# Designing a minibinder against a DUF551 domain-containing protein

The target is a DUF551 domain-containing protein.

Target sequence: MNNIWEAAKKAYKAAWWKTRANKEGQLEYMFVDGVRYAQYWFPVSEELPDTSDCGVSDNVLLKLSVYNKKHKNTYECCIEAYYDSDIEHWHPMLVIDDKNLVLTPIAWRPIDRKITF

Starting binder sequence: GEDLPEDYFQRHSFSFIKNGKRYDFLVDILYDTEEGETYIRVARIKDGEYVPVMEEEVKPPKISSEVMNIAFLLAMELIEELN

Modelled complex:
């Protein structure tokens, strides 16, 4: 097999990938996000996150209204994003370039990544 | 061992709410710069369990916005199927 070494590398990466993907970050993040979801959200029309240090904010949770033209449905979405005050634009970790989606920022809140229980 | 590449890894999450129900998603992206590949994994977190929705290995690599776009659309398709 000419690619036996390449197959072994892929298998090793897949095993490493599975280990890396499974544990601490996914459960801890989702638990933190679940606890924080019920808290107060700052309407984007009333307040924006602090950008005074460098023109962009820290990452925050952003609540979006998502209209999907294909489904003809509106969804509410929460995703990590930051605000850029120089161009007055929200940068979610998604850059949605799909013609069937209309995204409208609604509200945001700080992310507290350190929770002791 | 030691000579295996140190890949570039990103993890993103988002949630949707539809009809009073919350759907949490986790997106993992592993960039293999040596092989020029992108490994993409989308999962739902349901009751603390990692439930795979999609795993895919692609060439050429996709940029993060393309991956997140795929995951976002896939999540809405899944929510439609569950309702």
């Amino acid at each position: 097999m000419n690619n036996i070494w390449e197959a072994a590398k892929k298998a090793y990466k897949a095993a490493w990938w599975k280990t890396r993907a499974n544990k601490e970050g996914q459960l801890e993040y989702m638990f933190v996000d679940g606890v924080r979801y019920a808290q107060y959200w700052f309407p984007v029309s009333e307040e924006l996150p602090d950008t005074s240090d460098c023109g962009v904010s820290d990452n925050v949770l952003l609540k979006l209204s998502v209209y999907n033209k294909k489904h003809k449905n509106t969804y509410e979405c929460c995703i990590e994003a930051y605000y850029d005050s120089d161009i007055e634009h929200w940068h979610p970790m998604l850059v949605i370039d799909d013609k069937n989606l209309v995204l409208t920022p609604i509200a945001w809140r700080p992310i507290d990544r350190k929770i002791t229980f | 061992g030691e000579d295996l590449p140190e890949d570039y890894f990103q993890r993103h999450s988002f949630s949707f709410i539809k009809n009073g129900k919350r759907y949490d998603f986790l997106v993992d992206i592993l960039y293999d710069t040596e092989e020029g590949e992108t490994y993409i994994r989308v999962a739902r977190i349901k009751d603390g369990e990692y439930v795979p929705v999609m795993e895919e290995e692609v060439k050429p690599p996709k940029i993060s916005s393309e991956v997140m776009n795929i995951a976002f659309l896939l999540a809405m398709e899944l929510i439609e199927e569950l309702n």

All structures and binding effects here are computed predictions that await experimental testing.

## Step 1: Met68Gln

Met68, on the binder's helix, rests against target Leu94. Met68Gln is predicted to make the binder bind better than the starting design, and the variant becomes the baseline.

Gln68 keeps the Leu94 contact, reaches target Val95 and hydrogen-bonds to its backbone. Binder Phe14 also gains contact with target Cys77 and Leu94, although some polar interactions elsewhere disappear. The likely benefit is that glutamine, similar in length to methionine, adds an amide that can satisfy an exposed backbone group.

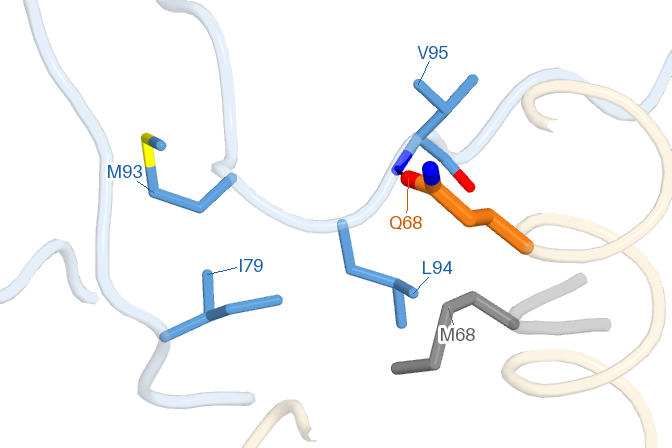
Met68Gln, with the old side chain in gray, the new one in orange, and target Ile79, Met93, Leu94 and Val95 in blue. Each close-up shows one of several predicted models, with close polar atoms joined by dashes; the text counts only contacts that most of the models share.

## Step 2: Arg41Tyr, Ser65Leu and Gln68Leu

Binder Arg41, on strand 3, touches target Trp17. On the helix, Ser65 touches target Val95, while Gln68 meets Leu94 and bonds to Val95. The binder with Arg41Tyr, Ser65Leu and Gln68Leu is predicted to underperform the baseline by a wide margin.

Tyr41 and Leu65 keep the same partners, but Leu68 retains only Leu94. The backbone hydrogen bond between binder Asn69 and target Val95 also disappears. Weaker anchoring to this target loop is a plausible cause, though no substitution is isolated.

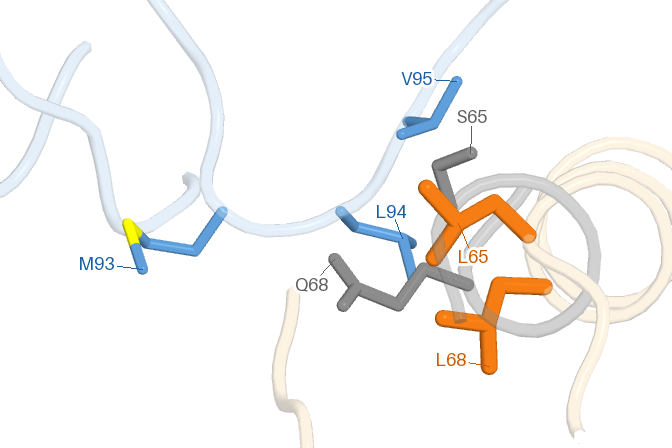
Gln68Leu and Ser65Leu beside target Met93, Leu94 and Val95.

## Step 3: His12Phe and Leu73Ile

His12, on binder strand 1, contacts target Leu94, and helix residue Leu73 contacts target Asp98 and Leu101. The computed verdict on His12Phe with Leu73Ile is detrimental.

Both positions keep their partners, and Phe12 adds target Met93. However, binder Phe14 and Ile17 lose their packing against target Cys77 and Glu76, respectively. The pair may shift how strand 1 sits, costing more than the added contact provides.

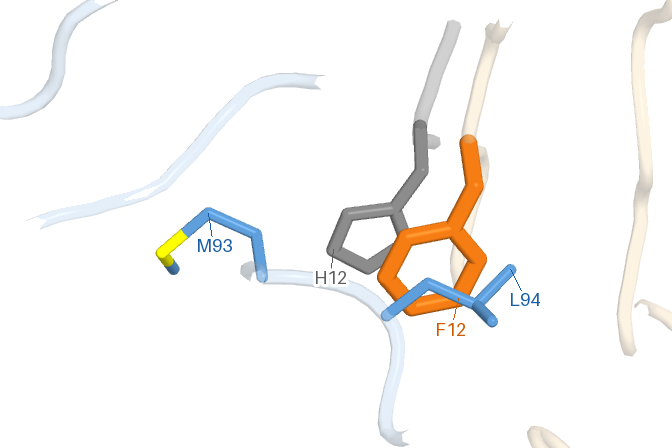
His12Phe beside target Met93 and Leu94.

## Step 4: Ser65Asn and Glu77Arg

Both positions lie on the binder's helix, where Ser65 touches target Val95 and Glu77 has no consistent partner. For Ser65Asn with Glu77Arg, predicted binding is lower than the baseline's.

Asn65 still touches Val95, Arg77 finds no lasting contact, and binder Lys18 gains a hydrogen bond to the backbone of target Thr74. These contacts do not explain the decline.

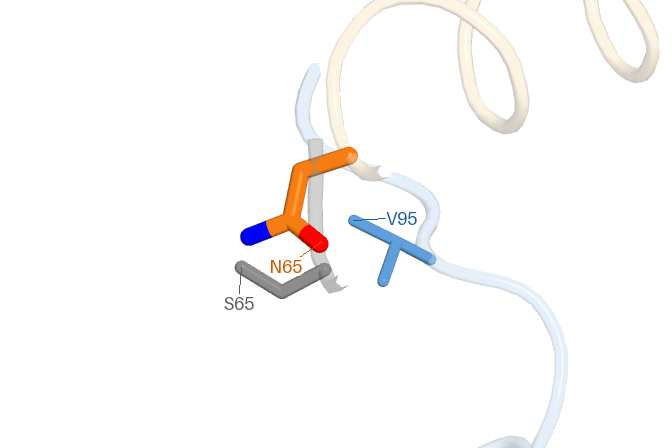
Ser65Asn next to target Val95.

## Step 5: Asp7Glu, Phe16Trp and Asp24Trp

Binder Phe16, on strand 1, lies against target Tyr75 and Cys77. Asp7, in a loop, grazes target Trp16, and Asp24, on strand 2, grazes target Tyr29. With Asp7Glu, Phe16Trp and Asp24Trp in place, binding is expected to fall far below the baseline.

The variant cannot be placed reliably on the target, so its contacts are unknown. Two bulky indole rings may crowd the interface.

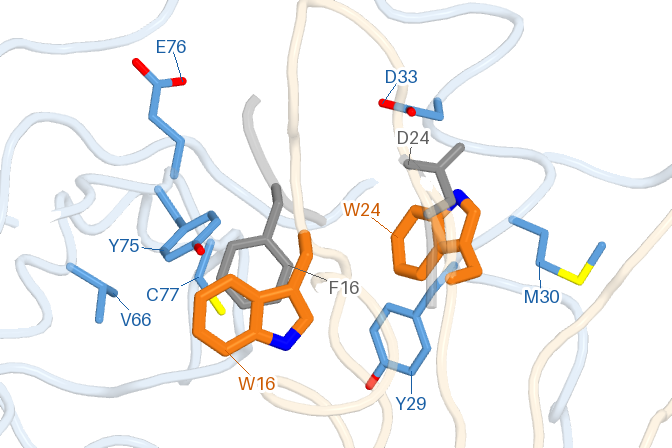
Phe16Trp and Asp24Trp with target residues including Tyr29, Met30, Tyr75 and Cys77.

## Step 6: Phe72Leu

Phe72 projects from the binder's helix into a hydrophobic patch formed by target Cys77, Leu94, Ile96 and Leu101. Phe72Leu makes modelled binding much worse than the baseline's.

Leu72 reaches only Ile96, and target Val95 loses both its contact with binder Ser65 and its backbone bond to binder Asn69. Hydrophobicity alone appears insufficient here: the patch probably needs the reach and broad face of a phenyl ring.

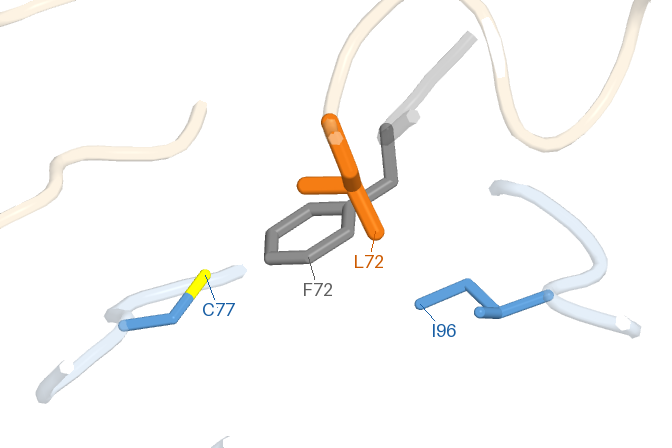
Phe72Leu near target Cys77 and Ile96, with the old binder laid onto the new pose.

## Step 7: Asp24Tyr, Asp32Phe and Phe72Pro

On binder strand 2, Asp24 brushes target Tyr29 and Asp32 forms a salt bridge with target Lys13. Binder Phe72 covers the hydrophobic patch. The binder with Asp24Tyr, Asp32Phe and Phe72Pro is predicted to fall far short of the baseline.

No dependable bound arrangement emerges. Proline removes the aromatic ring and tends to disrupt helices, while Phe32 cannot form a salt bridge. Either could contribute, as could Tyr24.

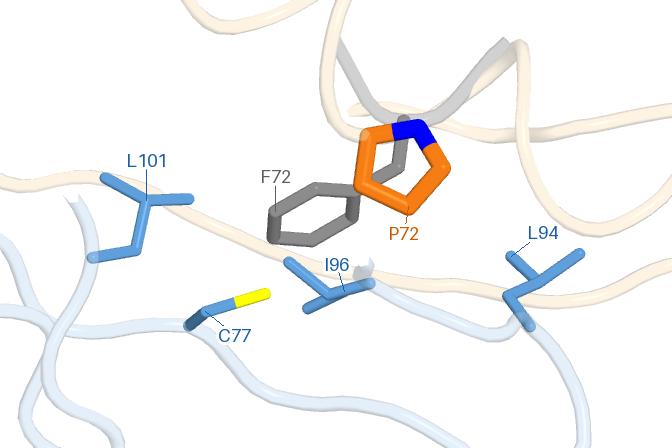
Phe72Pro with target Cys77, Leu94, Ile96 and Leu101.

## Step 8: Ile45Trp, Glu55Leu and Glu80Leu

Binder Ile45, on strand 3, touches target Tyr29, and Glu55, on strand 4, skims target Trp17. Helix residue Glu80 contacts target His71 and Tyr75, hydrogen-bonding to the latter. The predicted effect of Ile45Trp, Glu55Leu and Glu80Leu together is inconsequential, so the baseline stays.

Trp45 adds target Gln26 and a hydrogen bond to Tyr29, and Leu55 settles against Trp17. Leu80 keeps both neighbors but loses the hydrogen bond. Gains and losses may cancel, or these positions may contribute little.

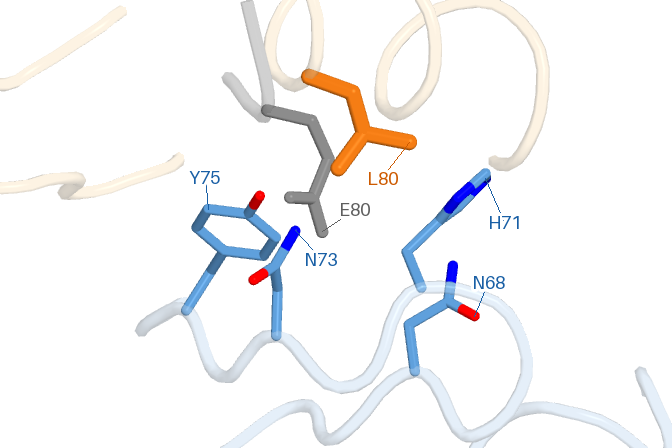
Glu80Leu with target Asn68, His71, Asn73 and Tyr75.

## Step 9: Phe14Tyr and Ser65Phe

Phe14, on binder strand 1, nestles among target Cys77, Ile79 and Leu94, while helix residue Ser65 meets target Val95. For Phe14Tyr with Ser65Phe, computed binding is far lower than the baseline's.

The binder's position on the target becomes uncertain. A hydroxyl in nonpolar surroundings and a large ring replacing serine are both plausible causes, which this step cannot separate.

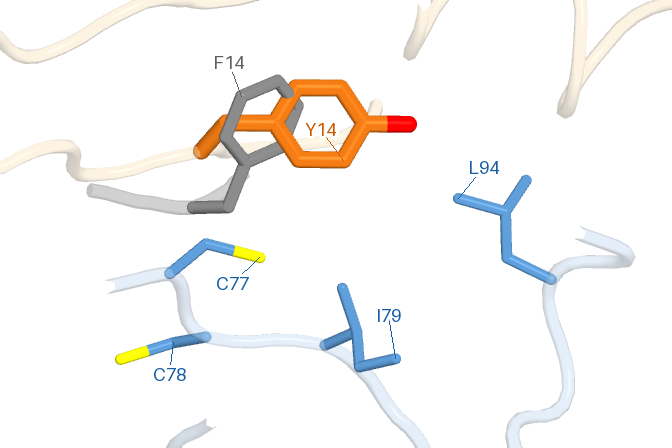
Phe14Tyr with target Cys77, Cys78, Ile79 and Leu94.

## Step 10: Lys18Val, Tyr50Pro and Glu80Asp

Binder Lys18, on strand 1, touches target Tyr75, and Tyr50, on strand 4, touches target Ala21. Helix residue Glu80 meets target His71 and Tyr75. Once Lys18Val, Tyr50Pro and Glu80Asp are introduced, binding is expected to stay about level with the baseline, which is retained.

Val18 has no steady partner, Pro50 contacts target Trp17, and Asp80 loses His71 but keeps the hydrogen bond to Tyr75. The lost contacts may be minor, or offset by new packing around target Trp16 and Trp17.

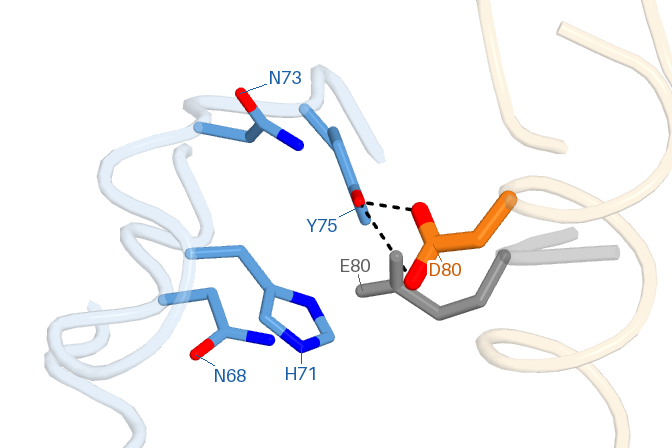
Glu80Asp with target Asn68, His71, Asn73 and Tyr75.

## Step 11: Phe72Tyr

Binder Phe72 contacts target Cys77, Leu94, Ile96 and Leu101, and tyrosine adds only a hydroxyl to its ring. Phe72Tyr is predicted to make the binder bind far worse than the baseline.

No trustworthy pose is found. The hydroxyl probably lacks room or a hydrogen-bonding partner in this patch. Together with the leucine result, this suggests that the site needs both the ring's size and a nonpolar tip.

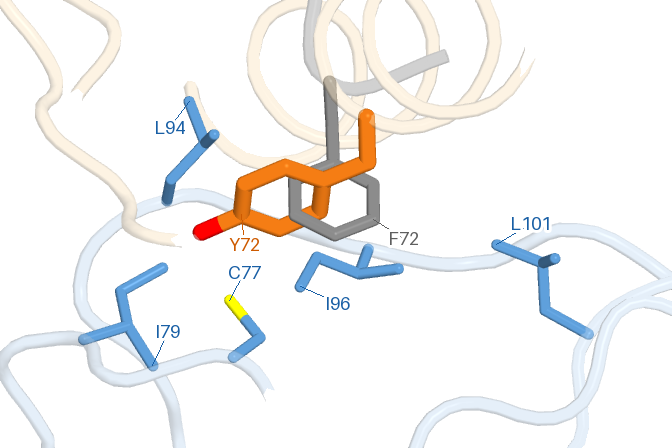
Phe72Tyr laid onto the earlier design's pose, with target Cys77, Ile79, Leu94, Ile96 and Leu101.

## Step 12: Phe16Met and Asn69Thr

Binder Phe16 lies against target Tyr75 and Cys77. Helix residue Asn69 touches target Asp97 and hydrogen-bonds to the backbones of Val95 and Asp97. The binder with Phe16Met and Asn69Thr is predicted to outbind the baseline, and both substitutions are carried forward.

Met16 keeps the same partners. Thr69 preserves the existing bonds, adds another to the Val95 backbone and reaches target Asp98. A closer hold on this loop could explain the gain, although flexible methionine may also fit better.

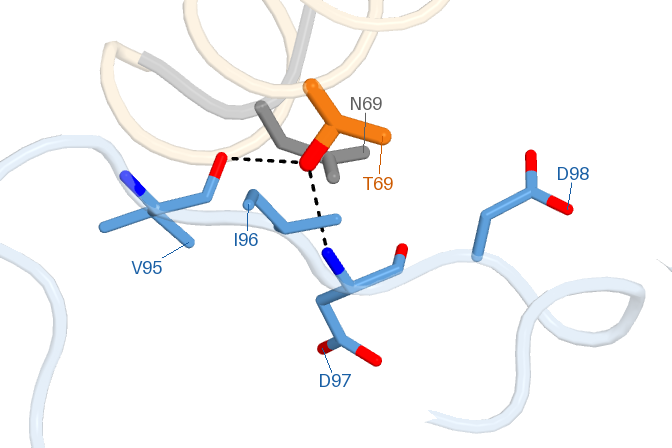
Asn69Thr beside target Val95, Ile96, Asp97 and Asp98.

## Step 13: Asp7Tyr and Phe14Val

In the new baseline, binder loop residue Asp7 has no stable contact, while Phe14 meets target Cys77, Ile79 and Leu94. The computed verdict on Asp7Tyr with Phe14Val is strongly detrimental.

The modelled complex is too uncertain to assign contacts. Valine is probably too short to fill the space the ring occupied, though an effect of Tyr7 cannot be excluded.

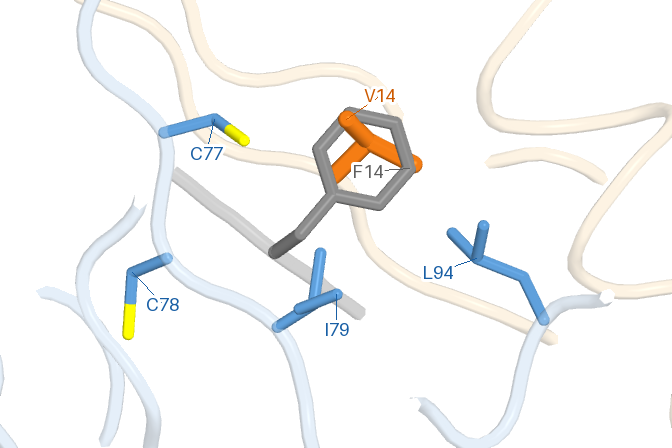
Phe14Val with target Cys77, Cys78, Ile79 and Leu94.

## Step 14: Phe14Tyr

This step changes only binder Phe14, whose ring sits against target Cys77, Ile79 and Leu94. For Phe14Tyr, predicted binding is far lower than the baseline's.

Again the binder has no reliable placement. The hydroxyl alone is enough to cause the predicted loss, probably because it crowds the site or is buried without a polar partner. It could also account for step 9, leaving the effect of Ser65Phe unresolved.

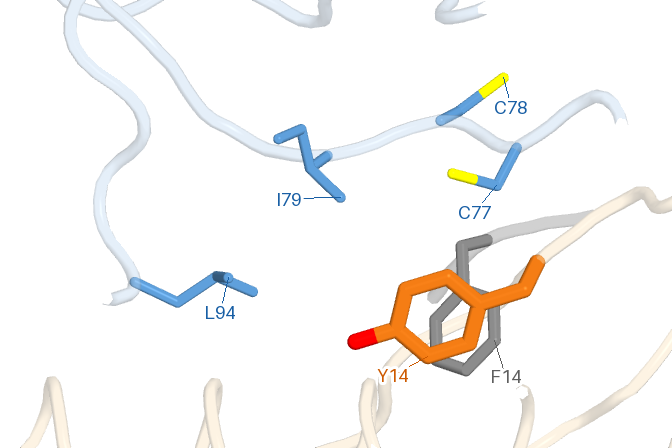
Phe14Tyr among target Cys77, Cys78, Ile79 and Leu94.

## Step 15: Leu4Ile and Phe9Gly

Binder Leu4, in a loop, touches target Tyr12, and Phe9, on strand 1, touches target Trp16 and Arg20. With Leu4Ile and Phe9Gly in place, binding is expected to remain near the baseline, and neither is kept.

Neither new residue holds a steady contact. Since even removing a whole ring is tolerated here, these contacts with the target's helix probably contribute little.

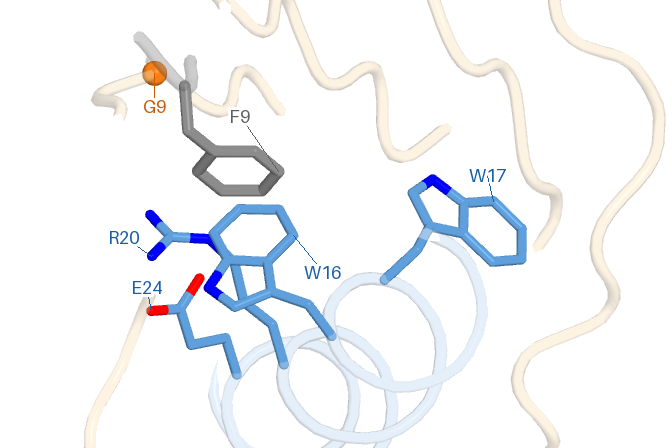
Phe9Gly with target Trp16, Trp17, Arg20 and Glu24.

## Step 16: Met16Trp and Met76His

Binder Met16, on strand 1, contacts target Tyr75 and Cys77, while helix residue Met76 contacts target Val66, Tyr75 and Leu101. Met16Trp and Met76His together make modelled binding much worse than the baseline's.

Trp16 adds Val66. His76 keeps Tyr75 but trades Val66 and Leu101 for target Asn68. Tryptophan may crowd this region, consistent with step 5, and the more polar histidine may cover it poorly. Their effects are not separated.

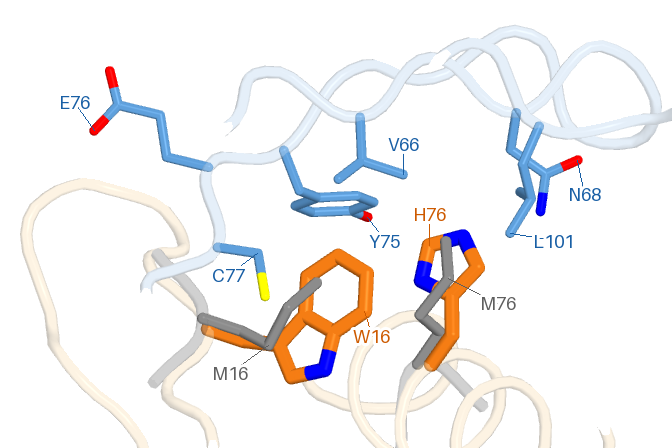
Met76His and Met16Trp with target residues including Val66, Asn68, Tyr75, Cys77 and Leu101.

## Step 17: Ser15Ile, Leu26Val and Glu49Lys

Binder Ser15, on strand 1, pairs backbone to backbone with target Cys78. Leu26, on strand 2, touches target Glu28, and Glu49, on strand 4, has no regular partner. The binder with Ser15Ile, Leu26Val and Glu49Lys is predicted to outbind the baseline, and all three are kept.

Ile15 retains the backbone bond and adds packing against target Met30, Phe31 and Val35. Val26 also meets Phe31, Lys49 has no steady contact, and binder Met76 loses target Val66. Isoleucine and valine suit strands and plausibly help by covering this nonpolar surface, but the credit belongs to the set.

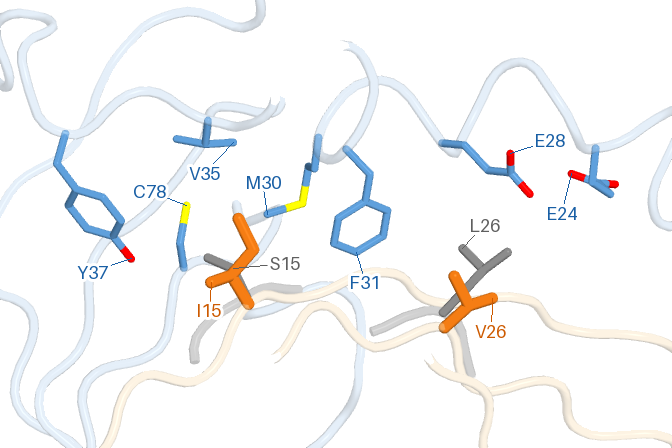
Ser15Ile and Leu26Val with target residues including Glu28, Met30, Phe31, Val35 and Cys78.

## The resulting design

The best design comes from step 17 and carries Ser15Ile, Phe16Met, Leu26Val, Glu49Lys, Met68Gln and Asn69Thr. It is predicted to bind far better than the starting design, with a confidently modelled interface.

Final binder sequence: GEDLPEDYFQRHSFIMIKNGKRYDFVVDILYDTEEGETYIRVARIKDGKYVPVMEEEVKPPKISSEVQTIAFLLAMELIEELN

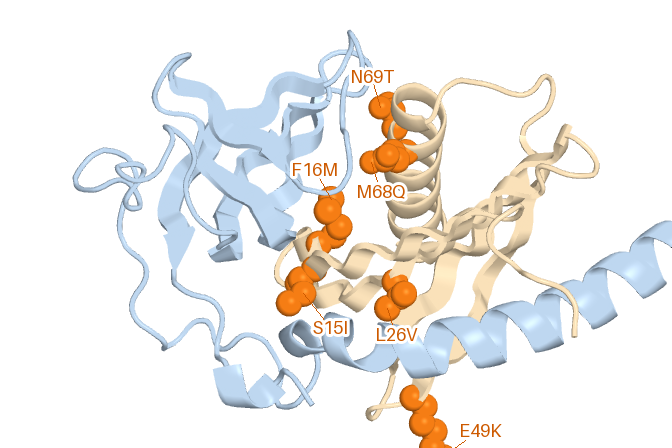
The whole final complex, with the target in pale blue, the binder in pale orange and side chains that differ from the start as orange spheres.

## What this target wants from a binder

The predictions favor phenylalanine at binder positions 14 and 72, which together cover target Cys77, Ile79, Leu94, Ile96 and Leu101. Single substitutions give the clearest warnings: tyrosine at either position, or leucine at 72, sharply lowers predicted binding.

Beside this core, they favor hydrogen bonds to the target's backbone. Binder Gln68 and Thr69 engage the target loop at Val95 and Asp97, while the backbones of binder residues 15 and 17 pair with target Cys78 and Glu76. Branched nonpolar side chains at binder positions 15 and 26 appear to suit the surface around target Phe31, and methionines at 16 and 76 fit beside target Tyr75. Of the retained substitutions, only Met68Gln is supported in isolation.

Less certainly, the predictions argue against binder variants with tryptophan at 16, valine at 14, leucine at 68, proline at 72, histidine at 76 or larger replacements for Ser65, each seen only in unfavorable combinations. Binder positions 4, 9, 18, 45, 50, 55 and 80 appear more tolerant. Overall, the favored binder preserves both phenyl rings, satisfies the target loop's backbone with polar side chains, and covers nearby nonpolar surface with moderately sized residues.